# Recognition of a BON domain-containing protein by a helical minibinder

The starting design is a 72-residue minibinder that lays its second and third helices, and the loop between them, against a BON domain-containing protein from Pirellulaceae.

Target sequence, possibly one domain of the protein: MTDGKNQNGSQETLHAKVERIVHKFGFDNVCVSSIKAGHVEMTGTVSNINDRALIVAIARTTPGVQQFSIEIKIEND

Starting binder: SFNIFAVLRRRARRRIKMAKSKKEQEKLEKAMEEFLENVDKVIKEKGGGLDPRSVVIILLFNLEEYLDEVLQ

Structure prediction before any mutation:
């Protein structure tokens, strides 16, 4: 069994992968945690409803995500 | 007219064409079809609310992540 992590890539938990992608696209106030295998929860805030829809698109298209829960508030300044 | 499925399919087919073996091609083809099924779900669920420029960038990134993952 090879861990291979430091030499050829990282082994990343599902919730960490989703959070990394969410933050990559600028949604820094969103946190992602694991509820159970294949099921993540996304909490926090975004600025508008379109941003929340983009986060749904991320969750829906990230490999390994089977179900997700969204508790993201719209906070408009 | 912009067609997000055509964009994603074209990108994936470039990766499939570059595959080193028939086994890799079959893995990538299956992965492409599974990814596109999930995109279809997104469009049916959120299609009227998605900014096309942002969503295509996100989906291309996730497509590449998925195709890389199936070859590991």
């Amino acid at each position: 069994m090879t861990d291979g992590k430091n030499q050829n890539g990282s082994q990343e938990t599902l919730h960490a992968k989703v959070e990394r992608i969410v933050h990559k696209f600028g949604f820094d106030n969103v946190c992602v945690s694991s509820i159970k295998a294949g099921h993540v929860e996304m909490t926090g805030t975004v600025s508008n409803i379109n941003d929340r829809a983009l986060i749904v698109a991320i969750a829906r298209t990230t490999p390994g995500v089977q179900q997700f829960s969204i508790e993201i508030k719209i906070e408009n300044d | 007219s912009f067609n997000i499925f055509a964009v994603l399919r074209r990108r994936a087919r470039r990766r499939i064409k570059m595959a080193k073996s028939k086994k890799e091609q079959e893995k990538l083809e299956k992965a492409m079809e599974e990814f596109l099924e999930n995109v279809d779900k997104v469009i049916k669920e959120k299609g009227g609310g998605l900014d096309p420029r942002s969503v295509v960038i996100i989906l291309l990134f996730n497509l590449e992540e998925y195709l890389d993952e199936v070859l590991q």

At the centre, binder Ile57, Ile58 and Phe61 gather around target Phe25, while binder Asn62 hydrogen-bonds to target Thr61, Thr62 and the backbone of target Ile58. Around them, binder Glu45, Glu65 and Glu69 form salt bridges with target Arg60, Arg20 and Lys17, respectively. All structures and binding outcomes here are computed, and none has been tested by experiment.

Each variant edits the best binder so far, called the parent.

## I57E and F61E

Given I57E and F61E, the variant is expected to fall far short of the parent in binding. Both original side chains touch target Phe25, and binder Phe61 also meets target Ile21 and Lys24. The variant finds no reliable placement, plausibly because two carboxylates are costly to bury against this largely nonpolar patch.

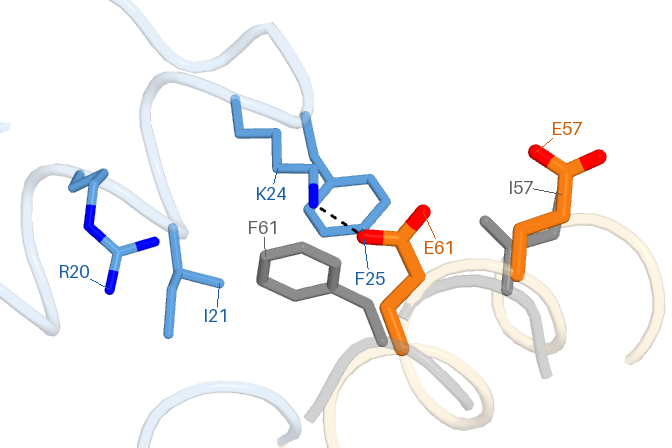
I57E and F61E, with old side chains gray, new ones orange, and target Arg20, Ile21, Lys24 and Phe25 blue. Only one of the repeated predictions is pictured each time, with dashes for its possible hydrogen bonds; the text counts only contacts that most of the models share.

## N62Y and E69Y

Together, N62Y and E69Y amount to a large predicted loss for binding. They replace the compact hydrogen-bonding amide of binder Asn62 and the charge paired with target Lys17, leaving the complex uncertain. Tyrosine may be too bulky for position 62, though the two effects cannot be separated.

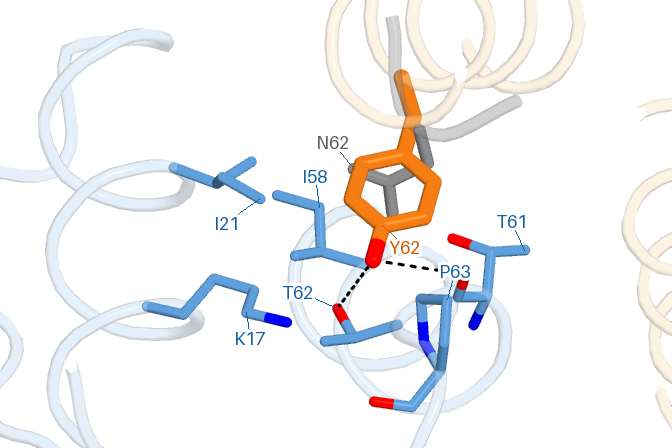
N62Y beside target Ile58, Thr61 and Thr62.

## L50A and F61Y

In the model, L50A with F61Y appears to impair binding. Binder Tyr61 keeps the old ring's contacts and adds a hydrogen bond to target Arg20. Binder Ala50 trades packing against target Ala53 and Leu54 for a backbone hydrogen bond to target Asn50, and binder Lys46 leaves target Val56. The lost packing may outweigh the new bonds.

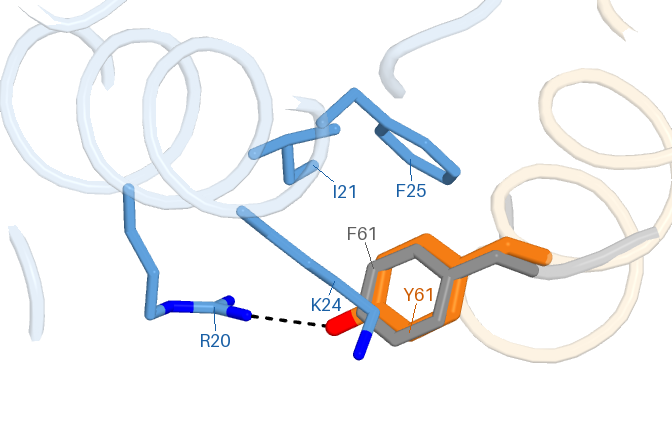
F61Y among target Arg20, Ile21, Lys24 and Phe25.

## S54M and I57S

In predicted binding, S54M with I57S is an improvement over the parent. Binder Ser54 reaches only target Leu54, whereas methionine also reaches target Phe25 and Phe27. This wider nonpolar coverage may compensate for binder Ser57, which merely grazes target Phe25. Binder Gly49 gains a backbone hydrogen bond to target Asn50, while binder Lys46 loses target Val56. Both edits are carried forward.

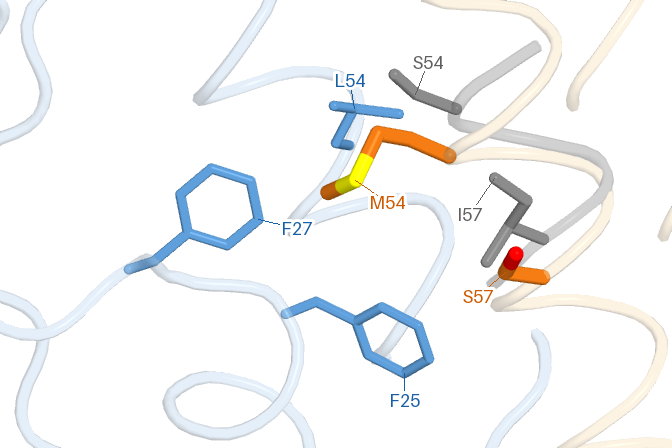
S54M and I57S with target Phe25, Phe27 and Leu54.

## E69G

The E69G edit is roughly neutral for computed affinity. The salt bridge to target Lys17 disappears, and glycine makes no lasting contact in its place. The bridge therefore seems to contribute little, as is common where water competes for charged groups. The parent keeps Glu69.

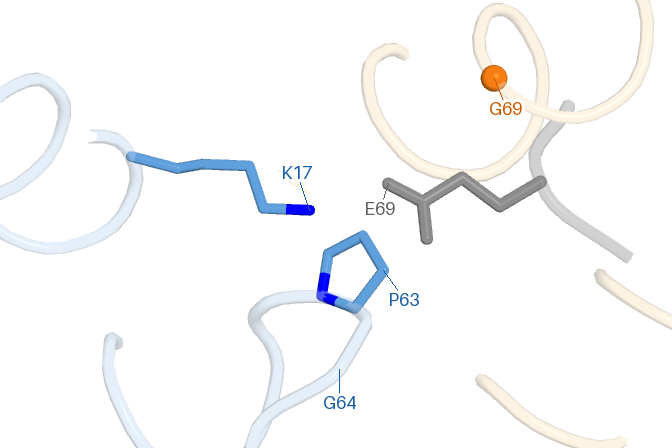
E69G near target Lys17, Pro63 and Gly64.

## S57W and E69F

The variant with S57W and E69F is predicted to bind more readily than the parent. Binder Trp57 restores packing against target Phe25, and binder Phe69 exchanges the bridge to target Lys17 for contact with target Pro63. Binder Tyr66 gains target Thr62, although binder Gly49 loses its hydrogen bond. Aromatic faces suit both phenylalanine and proline rings, so either edit could be responsible. Both are kept.

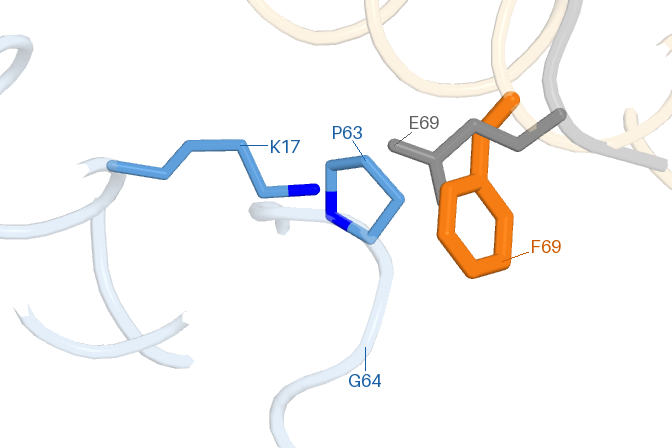
E69F near target Lys17, Pro63 and Gly64.

## N38A and N62R

With N38A and N62R, binding is expected to fall well below the parent's. Binder Asn38 hydrogen-bonds to the backbone of target Arg60, and binder Asn62 holds its network around target Thr61. No convincing complex emerges without them. Alanine has no side-chain donor, and arginine is probably too long to reproduce the network.

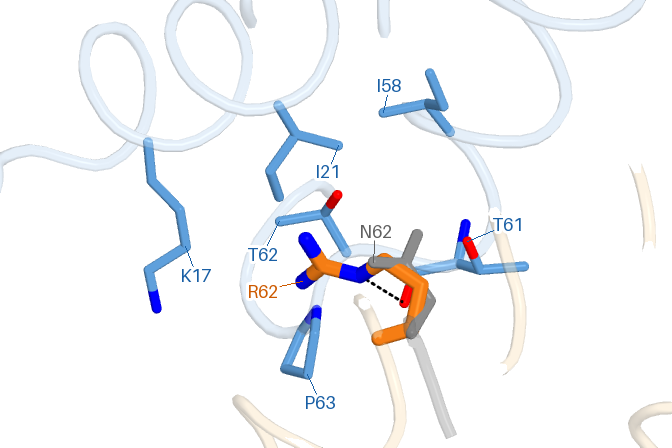
N62R beside target Ile58, Thr61 and Thr62.

## K41F and F61D

The predictions mark K41F with F61D as a heavy loss for binding. Binder Lys41 only brushes target Arg60, whereas binder Phe61 covers target Ile21, Lys24 and Phe25. The variant has no settled position. Suspicion falls on placing an acid at 61 again, but neither acidic edit is tested alone.

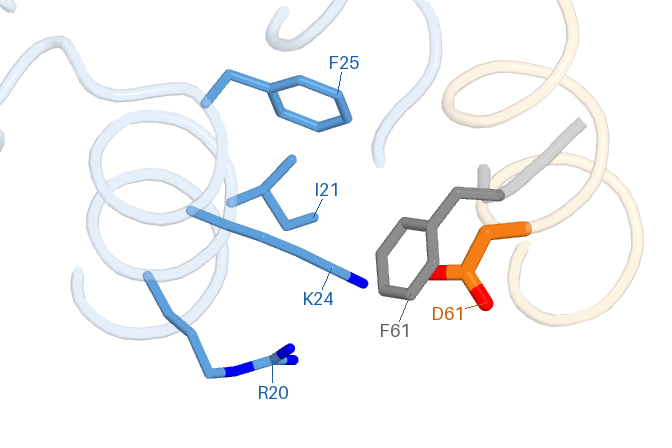
F61D among target Arg20, Ile21, Lys24 and Phe25.

## L50F and E65D

L50F with E65D appears to impair modelled binding severely. In the parent, Leu50 rests on target Ala53 and Leu54, and Glu65 lies against target Pro63. The variant cannot be placed with confidence. A rigid ring may fit the loop's site poorly, and the shorter acid may lack reach.

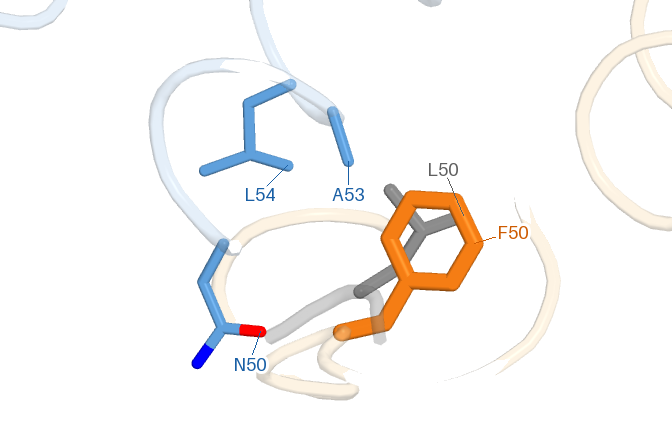
L50F beside target Asn50, Ala53 and Leu54.

## K41R and F69L

For predicted binding, K41R with F69L is a long step backward. The parent's Lys41 scarcely meets target Arg60, and its Phe69 leans on target Pro63. The variant yields no dependable complex. These contacts do not explain so large a loss, especially as an earlier parent tolerates glycine at 69.

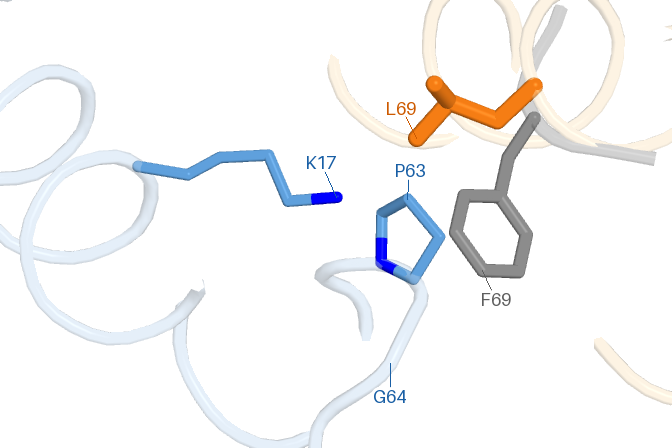
F69L, with the variant laid onto the parent's pose, near target Lys17, Pro63 and Gly64.

## F61N

The F61N edit enhances predicted affinity. Asparagine gives up the ring's contact with target Ile21 but still touches target Lys24 and Phe25, and hydrogen-bonds to that lysine. Binder Asn62 and Glu65 now cover target Ile21, and Glu65 regains its bridge to target Arg20. The smaller, neutral amide seems to add a bond while letting its neighbours settle closer. The edit is retained.

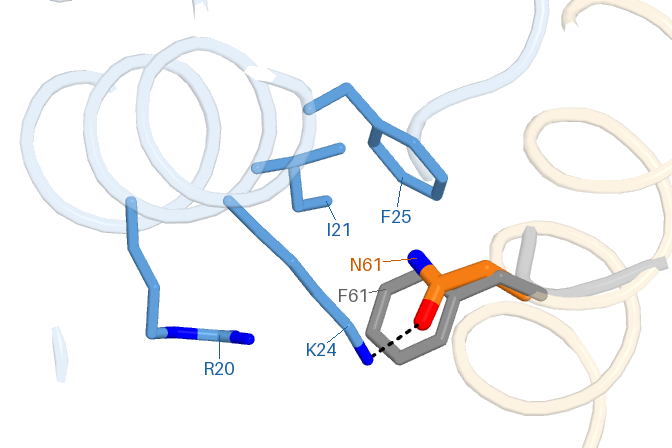
F61N among target Arg20, Ile21, Lys24 and Phe25.

## N61A

The N61A variant is computed to bind far less readily than the parent. Alanine removes the amide that bonds to target Lys24 and lies against target Phe25, and the binding arrangement becomes uncertain. Small size alone evidently does not account for asparagine's advantage.

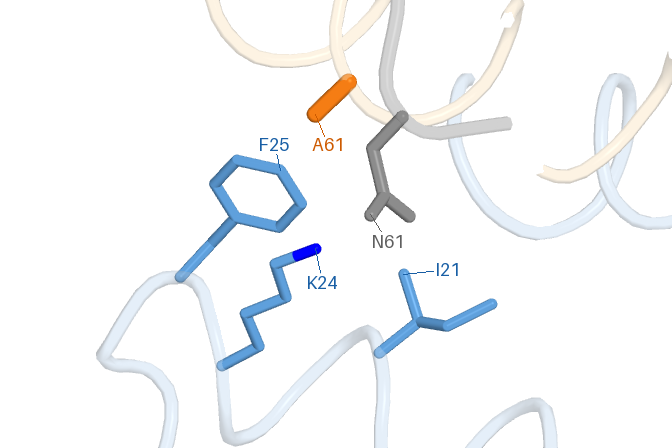
N61A beside target Ile21, Lys24 and Phe25.

## F35Y and E65L

Given F35Y and E65L, the variant is expected to bind much more weakly than the parent. Leucine cannot keep the bridge from binder Glu65 to target Arg20, while tyrosine adds a hydroxyl to a ring resting on target Thr61. With no trustworthy complex to inspect, either could be at fault.

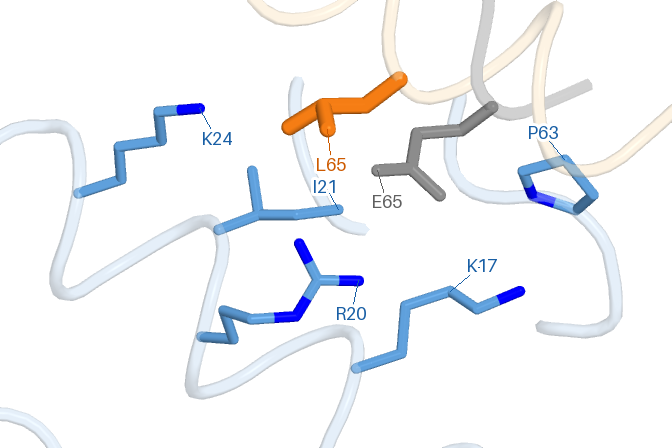
E65L near target Arg20, Ile21 and Pro63.

## V42D

V42D registers as a major predicted loss for binding. Binder Val42 sits against target Ala57 and Arg60, and the variant has no well-defined fit. Despite the nearby arginine, this site seems to need nonpolar packing, and stripping water from aspartate would be expensive.

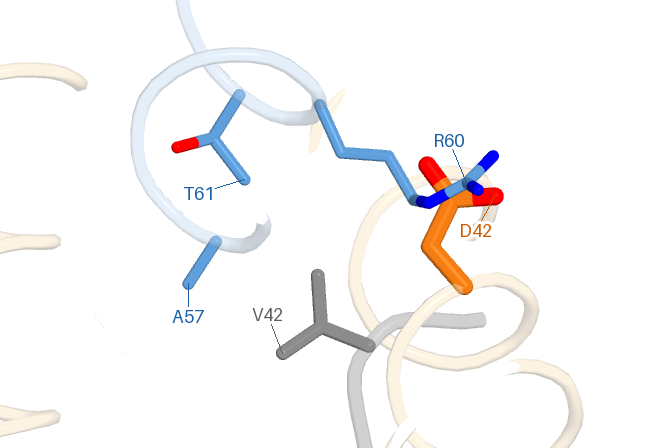
V42D, with the variant laid onto the parent's pose, beside target Ala57, Arg60 and Thr61.

## E45D and L50F

E45D with L50F appears to weaken computed binding sharply. Binder Asp45 preserves the salt bridge to target Arg60, but binder Phe50 touches only target Ala53, losing target Leu54. Both variants containing L50F fare badly, which suggests that leucine fits better, although each also shortens a glutamate.

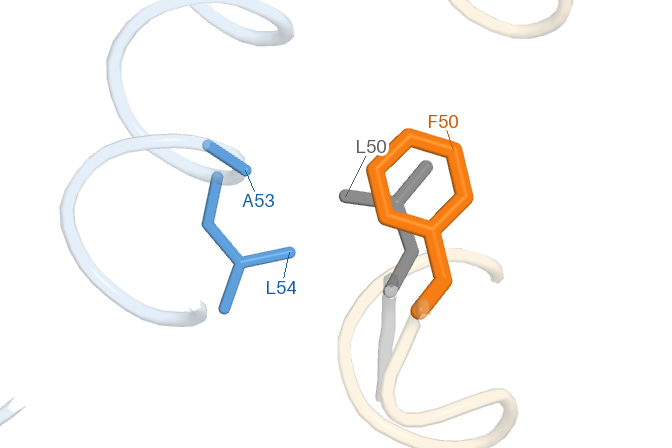
L50F beside target Ala53 and Leu54.

## E65V

In terms of predicted binding, E65V is a large step back from the parent. Binder Glu65 pairs with target Arg20 while lying along target Ile21 and Pro63. With valine, no clear binding mode remains. This single edit suggests a need for glutamate's charge and reach, though valine's lower helix propensity may also matter.

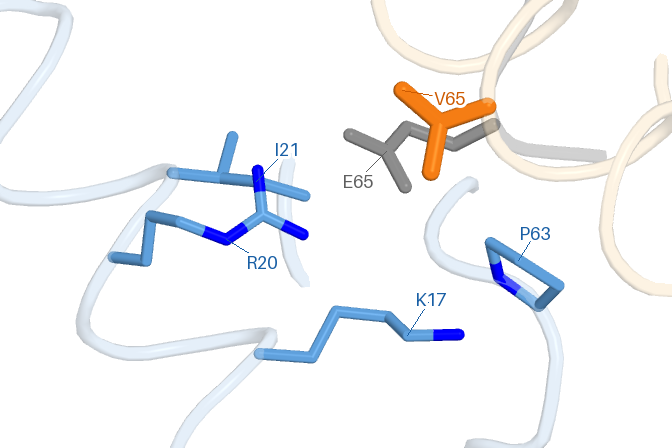
E65V, with the variant laid onto the parent's pose, near target Arg20, Ile21 and Pro63.

## K46Q

The K46Q edit raises modelled affinity. Lysine and glutamine both lie against target Ala53 and Val56, so the contacts do not explain the gain. A neutral amide may simply be easier to accommodate beside nonpolar residues. The edit joins the parent.

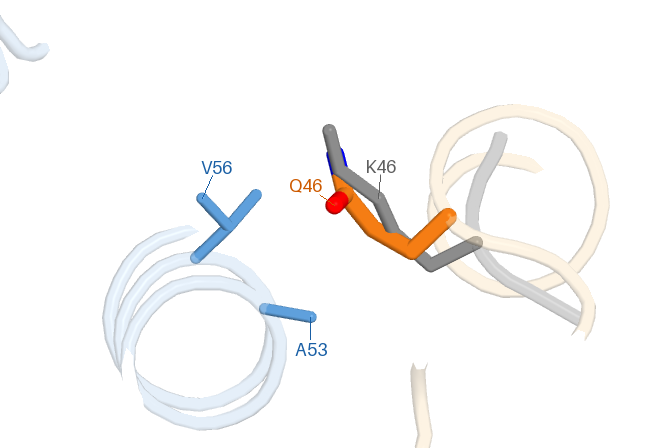
K46Q beside target Ala53 and Val56.

## V39Y and E65K

The variant bearing V39Y and E65K is predicted to associate much less readily than the parent. Binder Val39 only skims target Thr61, whereas binder Glu65 pairs with target Arg20. No credible complex results. Lysine could repel that arginine, and tyrosine could crowd the interface.

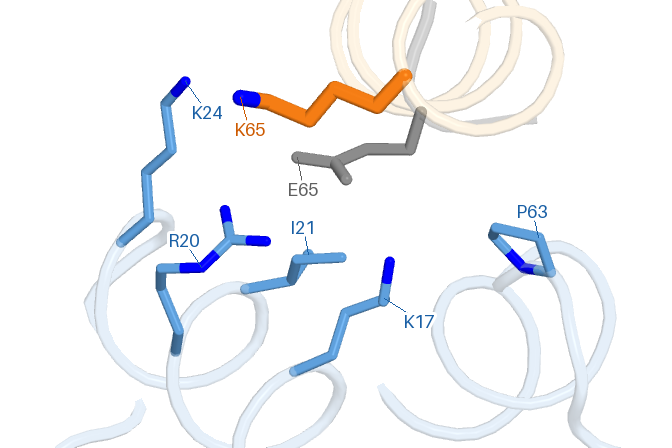
E65K near target Lys17, Arg20, Ile21, Lys24 and Pro63.

## The resulting design

The best design carries K46Q, S54M, I57W (by way of serine), F61N and E69F. It is predicted to bind far better than the starting design, through a confidently modelled interface.

Final binder: SFNIFAVLRRRARRRIKMAKSKKEQEKLEKAMEEFLENVDKVIKEQGGGLDPRMVVWILLNNLEEYLDFVLQ

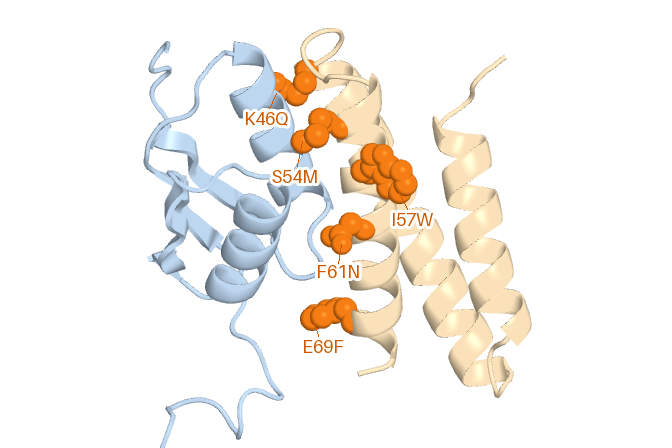
The whole final complex, with the target pale blue, the binder pale orange and side chains that differ from the start as orange spheres.

## What the target asks of a binder

The predictions favor a nonpolar core, with binder Leu50, Met54, Val55 and Ile58 around target Leu54, and Met54 and Ile58 extending to target Phe25. Binder Val42 covers target Ala57, and binder Phe35 and Leu59 meet target Thr61. Aromatic residues at binder positions 57 and 69 are favored as a pair, although only Phe69 remains among the final contacts, joining binder Tyr66 on target Pro63.

The favored polar groups are closely matched to their sites. Binder Asn61 bonds to target Lys24, binder Asn62 to the region around target Thr61, and binder Asn38 to the backbone of target Arg60. Binder Glu45 and Glu65 pair with target Arg60 and Arg20, and neutral glutamine is preferred to lysine at binder position 46.

The clearest predicted liabilities in the binder are aspartate at 42, alanine at 61 and valine at 65. Paired edits also caution, less decisively, against acids at 61, bulky residues at 62, and other departures from Leu50 or Glu65.